Engineer: What is the target?

Analyst: A predicted lipoprotein from Comamonadaceae with a conserved Yx(FWY)xxD motif. The sequence may cover just one domain.

Engineer: Here is the target sequence: MKIRLIPTLALSLLALASTFSQADMAVKGSAGLMVNSTGMTVYTFDKDVAGSGKSTCNGPCLTLWPAVMATADAKPQGDLSIVTRDDGGKQWAYKGKPLYLYSADGKPGDKMGDNFKDVWHVIKF

And the starting nanobody: QVQLVESGGGLVQAGGSLRLSCAASRRGVTIFAMAWFRQAPGKEREFVAKIILKGGRTTYGDSVKGRFTISRDKGKNTVYLQMDSLKPEDTAVYYCAAIGLSDDDIDFNYPMYWGQGTQVTVSS

Co-folded model of the target and the binder:
Amino acid sequence: MKIRLIPTLALSLLALASTFSQADMAVKGSAGLMVNSTGMTVYTFDKDVAGSGKSTCNGPCLTLWPAVMATADAKPQGDLSIVTRDDGGKQWAYKGKPLYLYSADGKPGDKMGDNFKDVWHVIKF
Amino acid sequence: QVQLVESGGGLVQAGGSLRLSCAASRRGVTIFAMAWFRQAPGKEREFVAKIILKGGRTTYGDSVKGRFTISRDKGKNTVYLQMDSLKPEDTAVYYCAAIGLSDDDIDFNYPMYWGQGTQVTVSS
Repeated sequence: MKIRLIPTLALSLLALASTFSQADMAVKGSAGLMVNSTGMTVYTFDKDVAGSGKSTCNGPCLTLWPAVMATADAKPQGDLSIVTRDDGGKQWAYKGKPLYLYSADGKPGDKMGDNFKDVWHVIKF
Repeated sequence: QVQLVESGGGLVQAGGSLRLSCAASRRGVTIFAMAWFRQAPGKEREFVAKIILKGGRTTYGDSVKGRFTISRDKGKNTVYLQMDSLKPEDTAVYYCAAIGLSDDDIDFNYPMYWGQGTQVTVSS
């Protein structure tokens, strides 16, 4: 009786590489503008002093210019830093300037807040 | 200067509907958002709904989601609050508010302007 050695088929499970074509950052570049994770344009406010650690758009200002919020465990990376708002919330900043959205922007690519009263600006690169 | 005039308040039975209106007039101020707040006796003023005038985006307080709808006339400074499925706990004075900026403002504090209020009473 010949003993047949059955070769063990190594099942190479090709790990489906999780190639999520998502940005891995809360704030990113898109088409020459800085945007948030959903592609909405972000803005700086000239009354905010870069690197001061303070956001001066508070209260009703946030109704029009919502803060780009960071999670409690977010950490600075590169030119992105975190400012603690007066209400304790964490806000992303770029090169020391706190970041905002504009409530009248309806879709990715809108930049209707650019140069609003000459003190609100998109970020170009 | 901003003047806000509410109308459409009154008495309604529970389960009924009511529509509030707020007409805004302004001089030297641009209005960017309008809102409804309410205050029941012995309670703090409560946010109800807001609308961003450019683009029409709306936000609601948790206690009114799915029952109330804020809207506006395009091209007019008039907003509405459609109140459906009314409950006795909706009884309050309803205030229209506006968030604006003086045309010559340099501080960007976005003051709020308030109407005088309209009474809504929901009976059992």

Where is the site?

Analyst: It spans a helical patch around the target's Pro60 and Leu64, strand residues Phe45 and Val119, and loops bearing Lys47, Tyr102 to Gly106, Met112, Phe116 and Lys117. Numbering is sequential along each chain, not an antibody scheme. All structures and binding outcomes here are computed, with no measurements behind them.

Engineer: Each step mutates the working design, our best so far. Is Ile52Val, in CDR2, favourable or unfavourable for binding?

Analyst: Strongly unfavourable, by prediction. Ile52 rests against the target's Ser103, whereas the valine variant cannot be placed reliably on the target. Losing one carbon may loosen the fit, but the contacts don't explain so large an effect. Isoleucine stays.

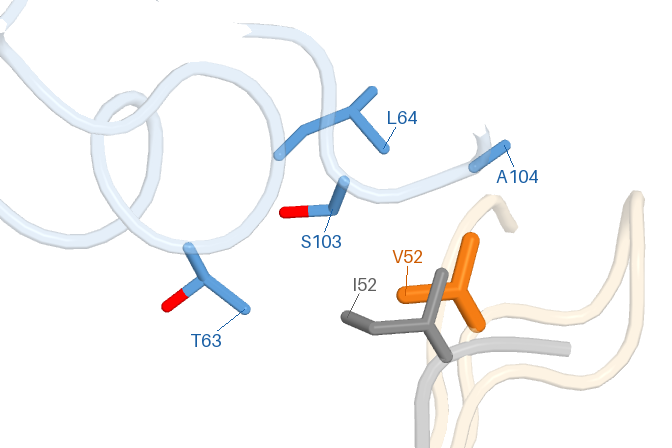
Ile52Val near the target's Leu64, Ser103 and Ala104, with the old side chain gray, the new one orange and target residues blue. Throughout, dashed lines are the polar contacts of just the one model drawn; the discussion ignores those that don't recur across predictions.

Engineer: With Leu101Arg in CDR3, would the complex be more or less stable?

Analyst: Much less stable, the prediction says. Leu101 lies against the target's Lys117, and with arginine no dependable binding arrangement emerges. Leucine suits the hydrocarbon stem of a lysine, while another positive charge plausibly repels its tip. We keep leucine.

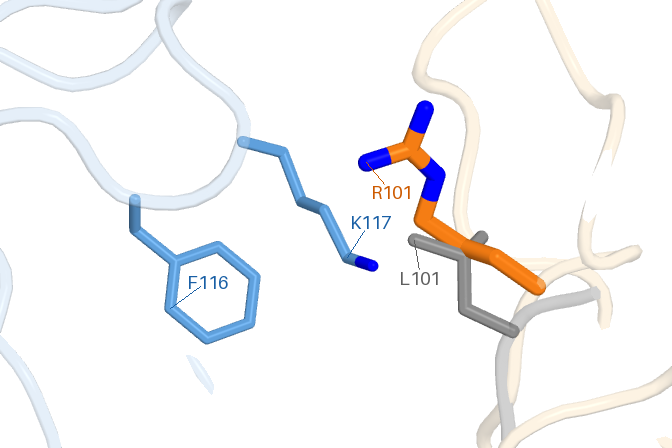
Leu101Arg beside the target's Phe116 and Lys117.

Engineer: Would Lys50Gln in CDR2, with Tyr110Glu in CDR3, help or hurt?

Analyst: They are predicted to hurt. Lys50 touches the target's Thr63, while Tyr110 covers Pro60, Cys61 and Leu64 and hydrogen-bonds to Trp65. The variant's position is uncertain. A carboxylate seems ill suited to that largely nonpolar patch, but this step cannot apportion blame. Neither mutation is kept.

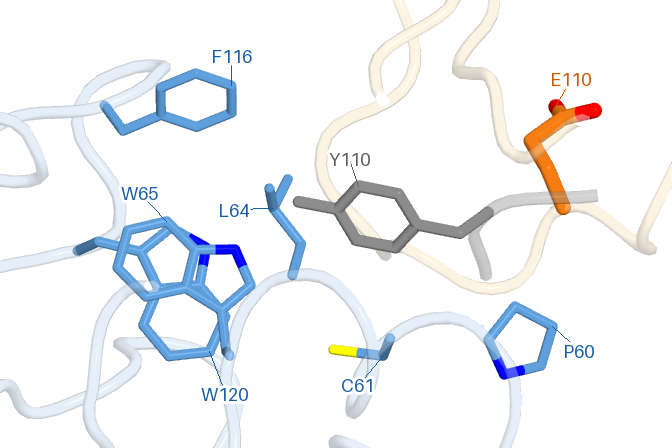
Tyr110Glu with the target's Pro60, Cys61, Leu64 and Trp65.

Engineer: If we swap in Ile99Val and Pro111Lys, both in CDR3, does the binder hold on any differently?

Analyst: Yes, it is expected to hold on better. Val99 meets the target's Pro60 and Thr63 just as isoleucine does, and Lys111 grazes Pro60, where proline has no steady contact. The binder's Lys50 gains hydrogen bonds to Ser103 and the Thr63 backbone, and its Phe32 reaches Lys117, though its Lys54 draws back from Ala104 and Met112. The binder may be settling differently, but neither mutation can take sole credit. Both enter the working design.

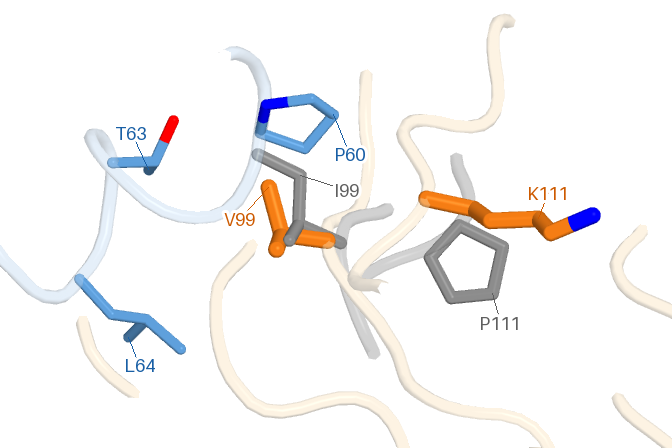
Ile99Val and Pro111Lys with the target's Pro60, Thr63 and Leu64.

Engineer: Is binding diminished with Arg57Trp in CDR2 and Leu101Tyr in CDR3?

Analyst: Yes, predicted binding is greatly diminished. Arg57 runs along the target's Ala104 to Gly106 and hydrogen-bonds to the Asp105 backbone, while Leu101 leans on Lys117. With both replaced, no trustworthy complex appears. Either rigid ring could fit badly where a more flexible chain sits comfortably. Both are dropped.

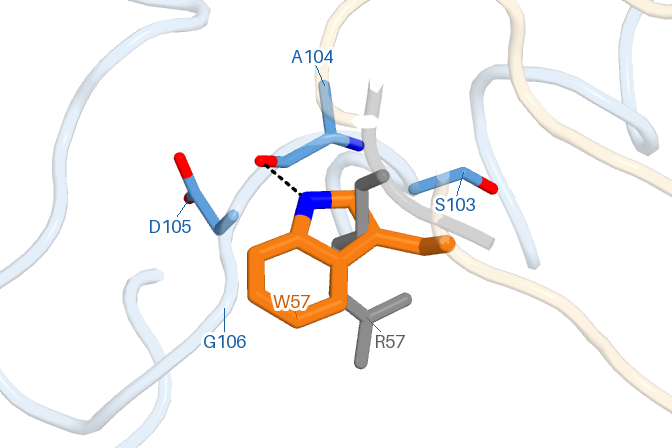
Arg57Trp beside the target's Ser103, Ala104, Asp105 and Gly106.

Engineer: Is Tyr110Met favourable or unfavourable?

Analyst: Neither; it looks neutral in the predictions. Methionine retains the target's Pro60 and Cys61 and picks up Phe116, but gives up Leu64 and Trp65, hydrogen bond included. The binder's Phe32 also leaves Lys117. Nonpolar coverage seems to matter more here than tyrosine's hydroxyl. With no gain, tyrosine stays.

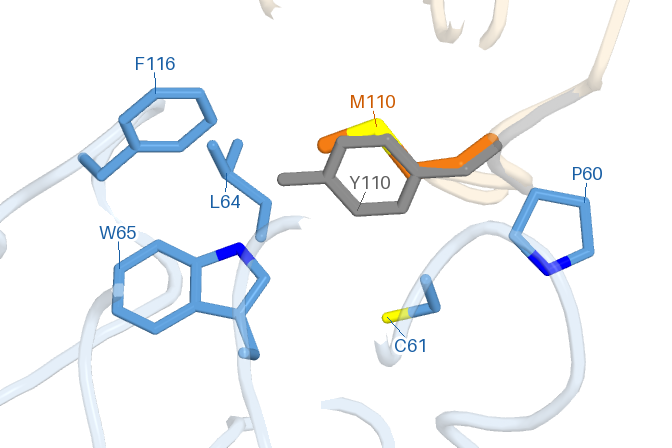
Tyr110Met with the target's Pro60, Cys61, Leu64 and Phe116, the old binder laid onto the new pose.

Engineer: If Phe108Trp and Tyr110Gly went into CDR3, would the complex be more or less stable?

Analyst: Less stable, as modelled. Trp108 keeps phenylalanine's contacts with the target's Phe45, Lys117 and Val119 and adds Lys47. Gly110, having no side chain, only brushes Pro60. The binder's Lys50 loses its hydrogen bonds, though Arg57 and Asn109 form new ones to the target's backbone. Uncovering the helical patch is a likely cost, but tryptophan's own effect is unresolved. The working design is unchanged.

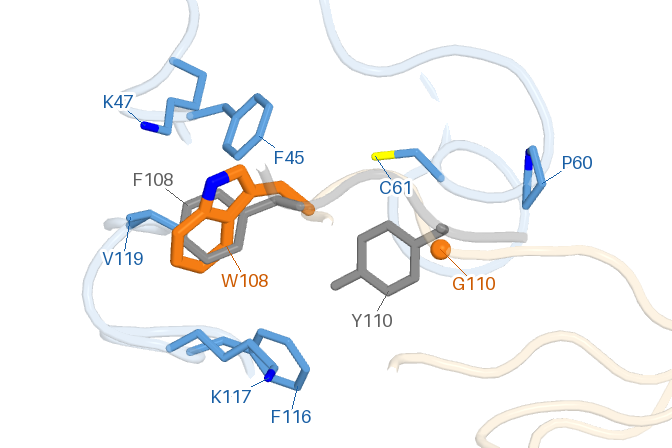
Phe108Trp and Tyr110Gly with the target's Phe45, Pro60, Cys61, Lys117 and Val119.

Engineer: Would Arg57His help or hurt the interaction?

Analyst: Neither, really, on the computed result. The shorter histidine only skims the target's Ser103, Asp105 and Gly106, without arginine's backbone hydrogen bond. The binder's Lys54 regains Met112, while Phe32 loses Lys117 and Lys50 loses its bond to Ser103. Arginine's grip on this loop thus appears dispensable, although we keep it.

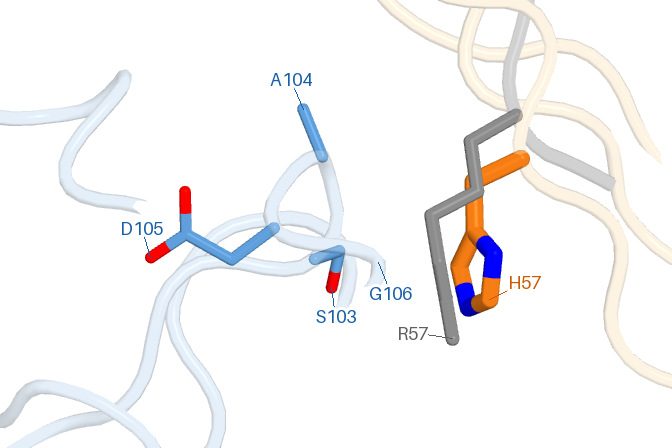
Arg57His along the target's Ser103 to Gly106.

Engineer: With Ala33Pro in CDR1 and Phe108Leu in CDR3, does the binder hold on any differently?

Analyst: Yes, its predicted hold is far weaker. Ala33 lightly contacts the target's Thr63 and Leu64, and Phe108 nestles against Phe45, Lys117 and Val119. The variant has no convincing placement. Proline may strain the backbone, or leucine may cover less than the ring does. Neither goes forward.

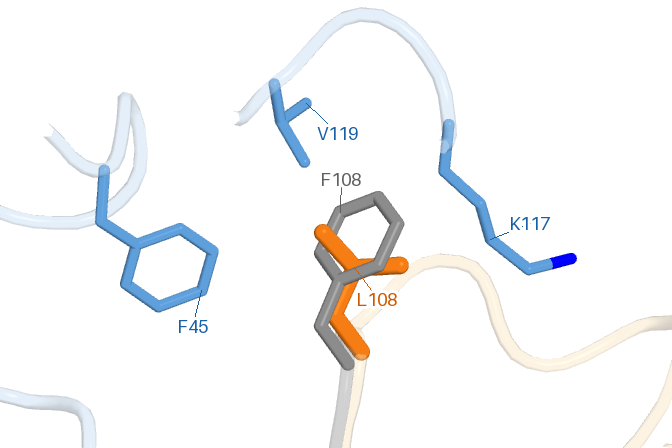
Phe108Leu with the target's Phe45, Lys117 and Val119.

Engineer: Is binding diminished in the CDR2 variant Lys54Asn?

Analyst: No, it is predicted to be enhanced. Lysine just reaches the target's Ala104, and asparagine makes similarly faint contact with Ala104 and Met112. Elsewhere, the binder's Phe32, Lys50 and Arg57 lose contacts with Lys117, Ser103 and Asp105, respectively. The contacts don't explain the gain, though shedding a long, charged chain that does little might help. Asn54 joins the working design.

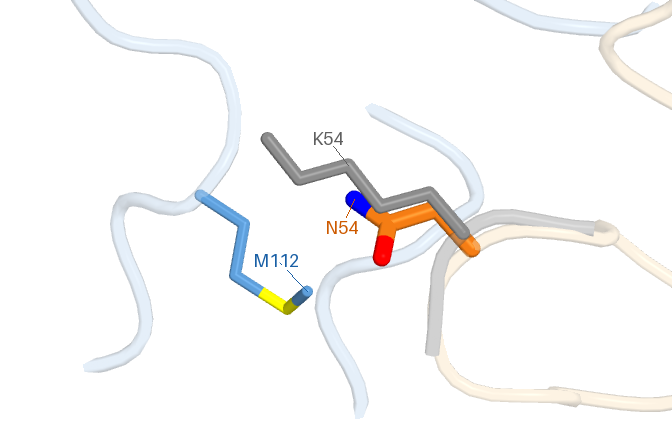
Lys54Asn near the target's Met112.

Engineer: Is Tyr110Glu on its own favourable or unfavourable?

Analyst: Unfavourable, according to the prediction. Glutamate still touches the target's Pro60 and Cys61 and hydrogen-bonds to Trp65, but loses tyrosine's packing against Leu64 and Trp65. The binder's Arg57 also loses a bond to the Ser103 backbone. Methionine is tolerated without the Trp65 bond and glutamate falls short with it, which suggests this patch prefers uncharged, hydrophobic cover. Tyrosine remains.

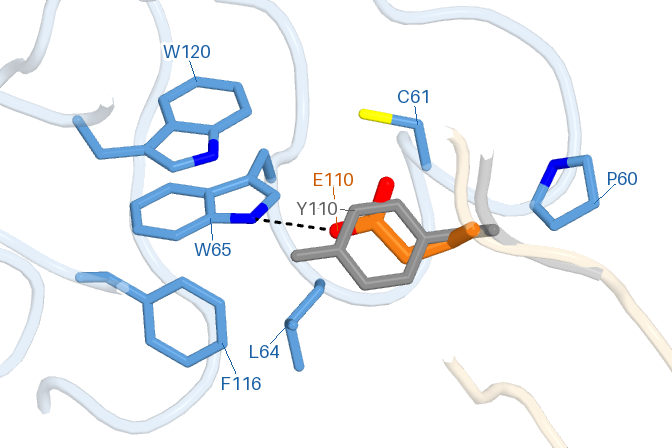
Tyr110Glu with the target's Pro60, Leu64, Trp65 and Phe116.

Engineer: Would Asp107Asn and Tyr110Arg, both in CDR3, make the complex more or less stable?

Analyst: Far less stable, computationally. Asp107 hydrogen-bonds through its backbone to the target's Lys47, and Tyr110 covers the helical patch. The variant's placement is unreliable. Arginine brings charge to a nonpolar surface, and asparagine removes a negative charge near a lysine, so either could contribute. Both are discarded.

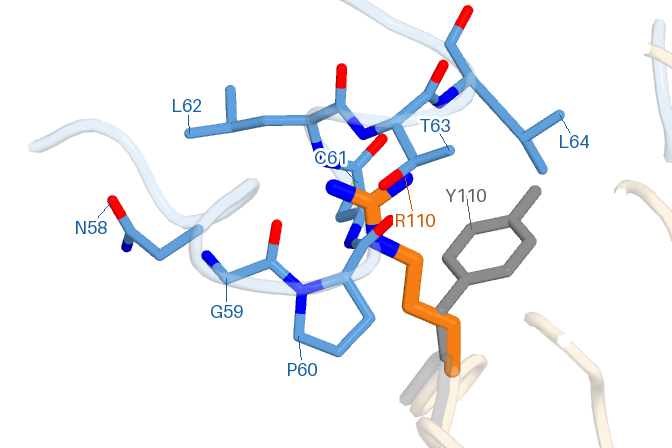
Tyr110Arg near the target's Asn58 to Leu64, the variant laid onto the earlier design's pose.

Engineer: Would Lys50His with Asp107Trp help or hurt?

Analyst: The pair is expected to hurt. His50 touches the target's Thr63 but lacks lysine's hydrogen bond to its backbone. Trp107 makes only glancing contact with Lys47, where Asp107 has a hydrogen bond, and the binder's Arg57 loses its bond to Ser103. The rings apparently fail to make up for those polar links, though their effects can't be separated. We keep neither.

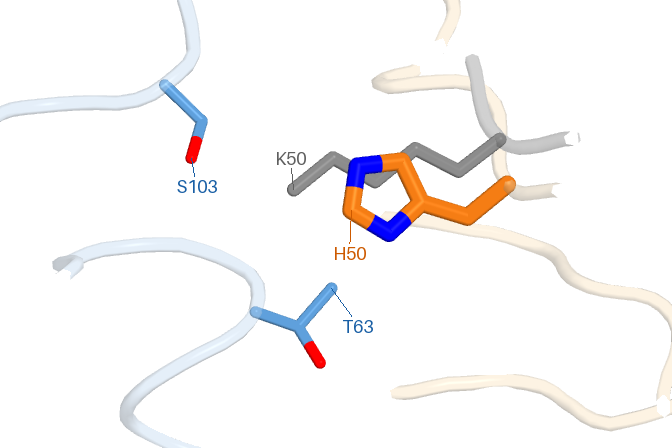
Lys50His near the target's Thr63 and Ser103.

Engineer: If we swap in Ile52Ser and Arg57Ile, does the binder hold on any differently?

Analyst: Yes, it loses some hold in the model. Ser52 keeps isoleucine's contact with the target's Ala104 but not Ser103. Ile57 still lies along Ala104 and Gly106, but its side chain cannot supply arginine's hydrogen bonds to the Ser103 and Asp105 backbone. Since histidine is tolerated at 57, the shrinkage at 52 is a reasonable suspect, though unproven. The working design stands.

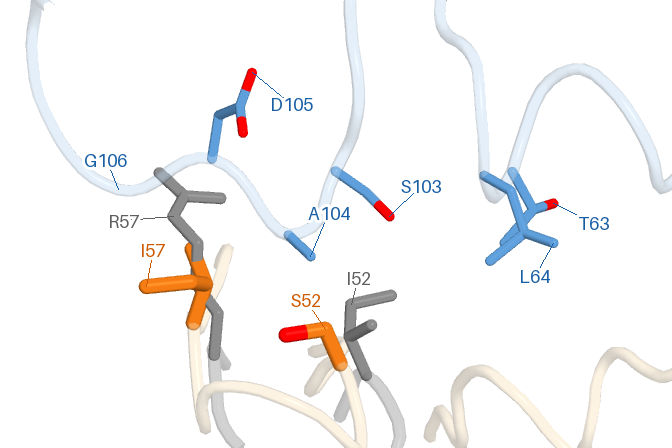
Ile52Ser and Arg57Ile with the target's Leu64 and Ser103 to Gly106.

Engineer: Is binding diminished with Phe32Asp in CDR1?

Analyst: No, predicted binding is greatly enhanced. Phenylalanine sits against the target's Leu64 and Phe116. Aspartate keeps Leu64, leaves Phe116 and forms a salt bridge with Lys117. The binder's Asn54 now touches Phe116 and hydrogen-bonds to Tyr102, and its Ile52 reaches Leu64. The charge pairing and closer CDR2 fit plausibly outweigh the losses, which include Tyr110's hold on Trp65 and Asp107's bond to Lys47. Asp32 enters the working design.

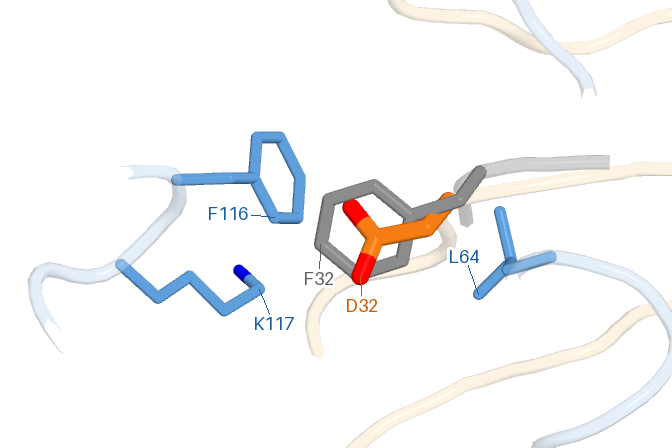
Phe32Asp with the target's Leu64, Phe116 and Lys117.

Engineer: Are Asn54Thr and Phe108Val together favourable or unfavourable?

Analyst: Strongly unfavourable, by prediction. Thr54 gives up the target's Tyr102 and Phe116 and merely brushes Ala104 and Met112. Val108 retains Phe45 but loses Lys47, Lys117 and Val119. The binder's Asp32 salt bridge and Leu101 contact with Lys117 also disappear, and gains such as Tyr110's restored bond to Trp65 don't compensate. Losing hold around Lys117 is a plausible cause, but neither mutation is isolated. Both are left out.

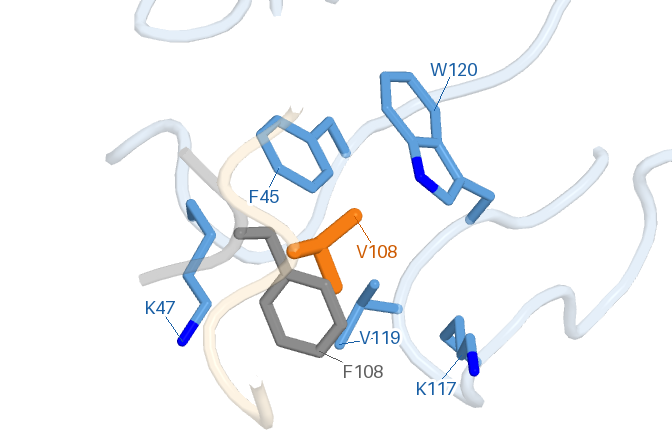
Phe108Val with the target's Phe45, Lys47, Lys117 and Val119.

Engineer: Which design is best overall?

Analyst: The one carrying Phe32Asp, Lys54Asn, Ile99Val and Pro111Lys. It is predicted to bind far better than the start, with a confidently modelled interface.

Its sequence is: QVQLVESGGGLVQAGGSLRLSCAASRRGVTIDAMAWFRQAPGKEREFVAKIILNGGRTTYGDSVKGRFTISRDKGKNTVYLQMDSLKPEDTAVYYCAAVGLSDDDIDFNYKMYWGQGTQVTVSS

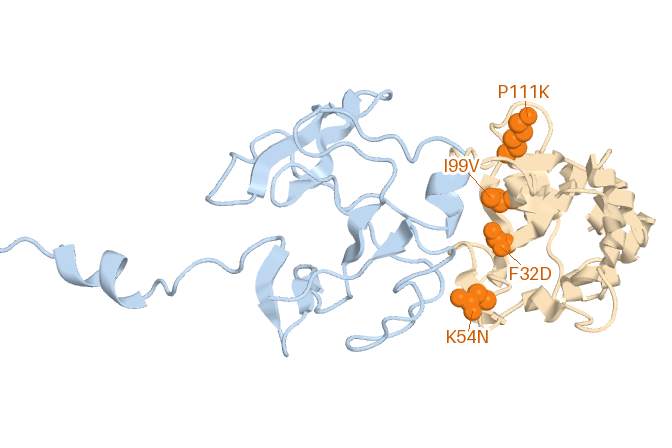
The whole final complex, target pale blue and binder pale orange, with side chains that differ from the start as orange spheres.

Engineer: What does this target want from a binder?

Analyst: The predictions favor surrounding the target's Lys117, with the binder's Asp32 pairing with its charge and Leu101 and Phe108 lying against it. That ring at 108 also covers Phe45 and Val119, and both variants that shrink it fare badly, though each carries another mutation. The helical patch around Pro60 suits hydrophobic side chains: Val99, Met112 and either tyrosine or methionine at 110.

In CDR2, they favor isoleucine at 52, against the target's Leu64, Ser103 and Ala104, and asparagine at 54, bonding to Tyr102. Lys50's hydrogen bonds to Thr63 and Ser103 look worth keeping, on less direct evidence, while 57 accepts arginine or histidine. They argue against shortening Ile52, putting a positive charge at 101, or replacing the hydrophobic cover at 110 with a charged side chain.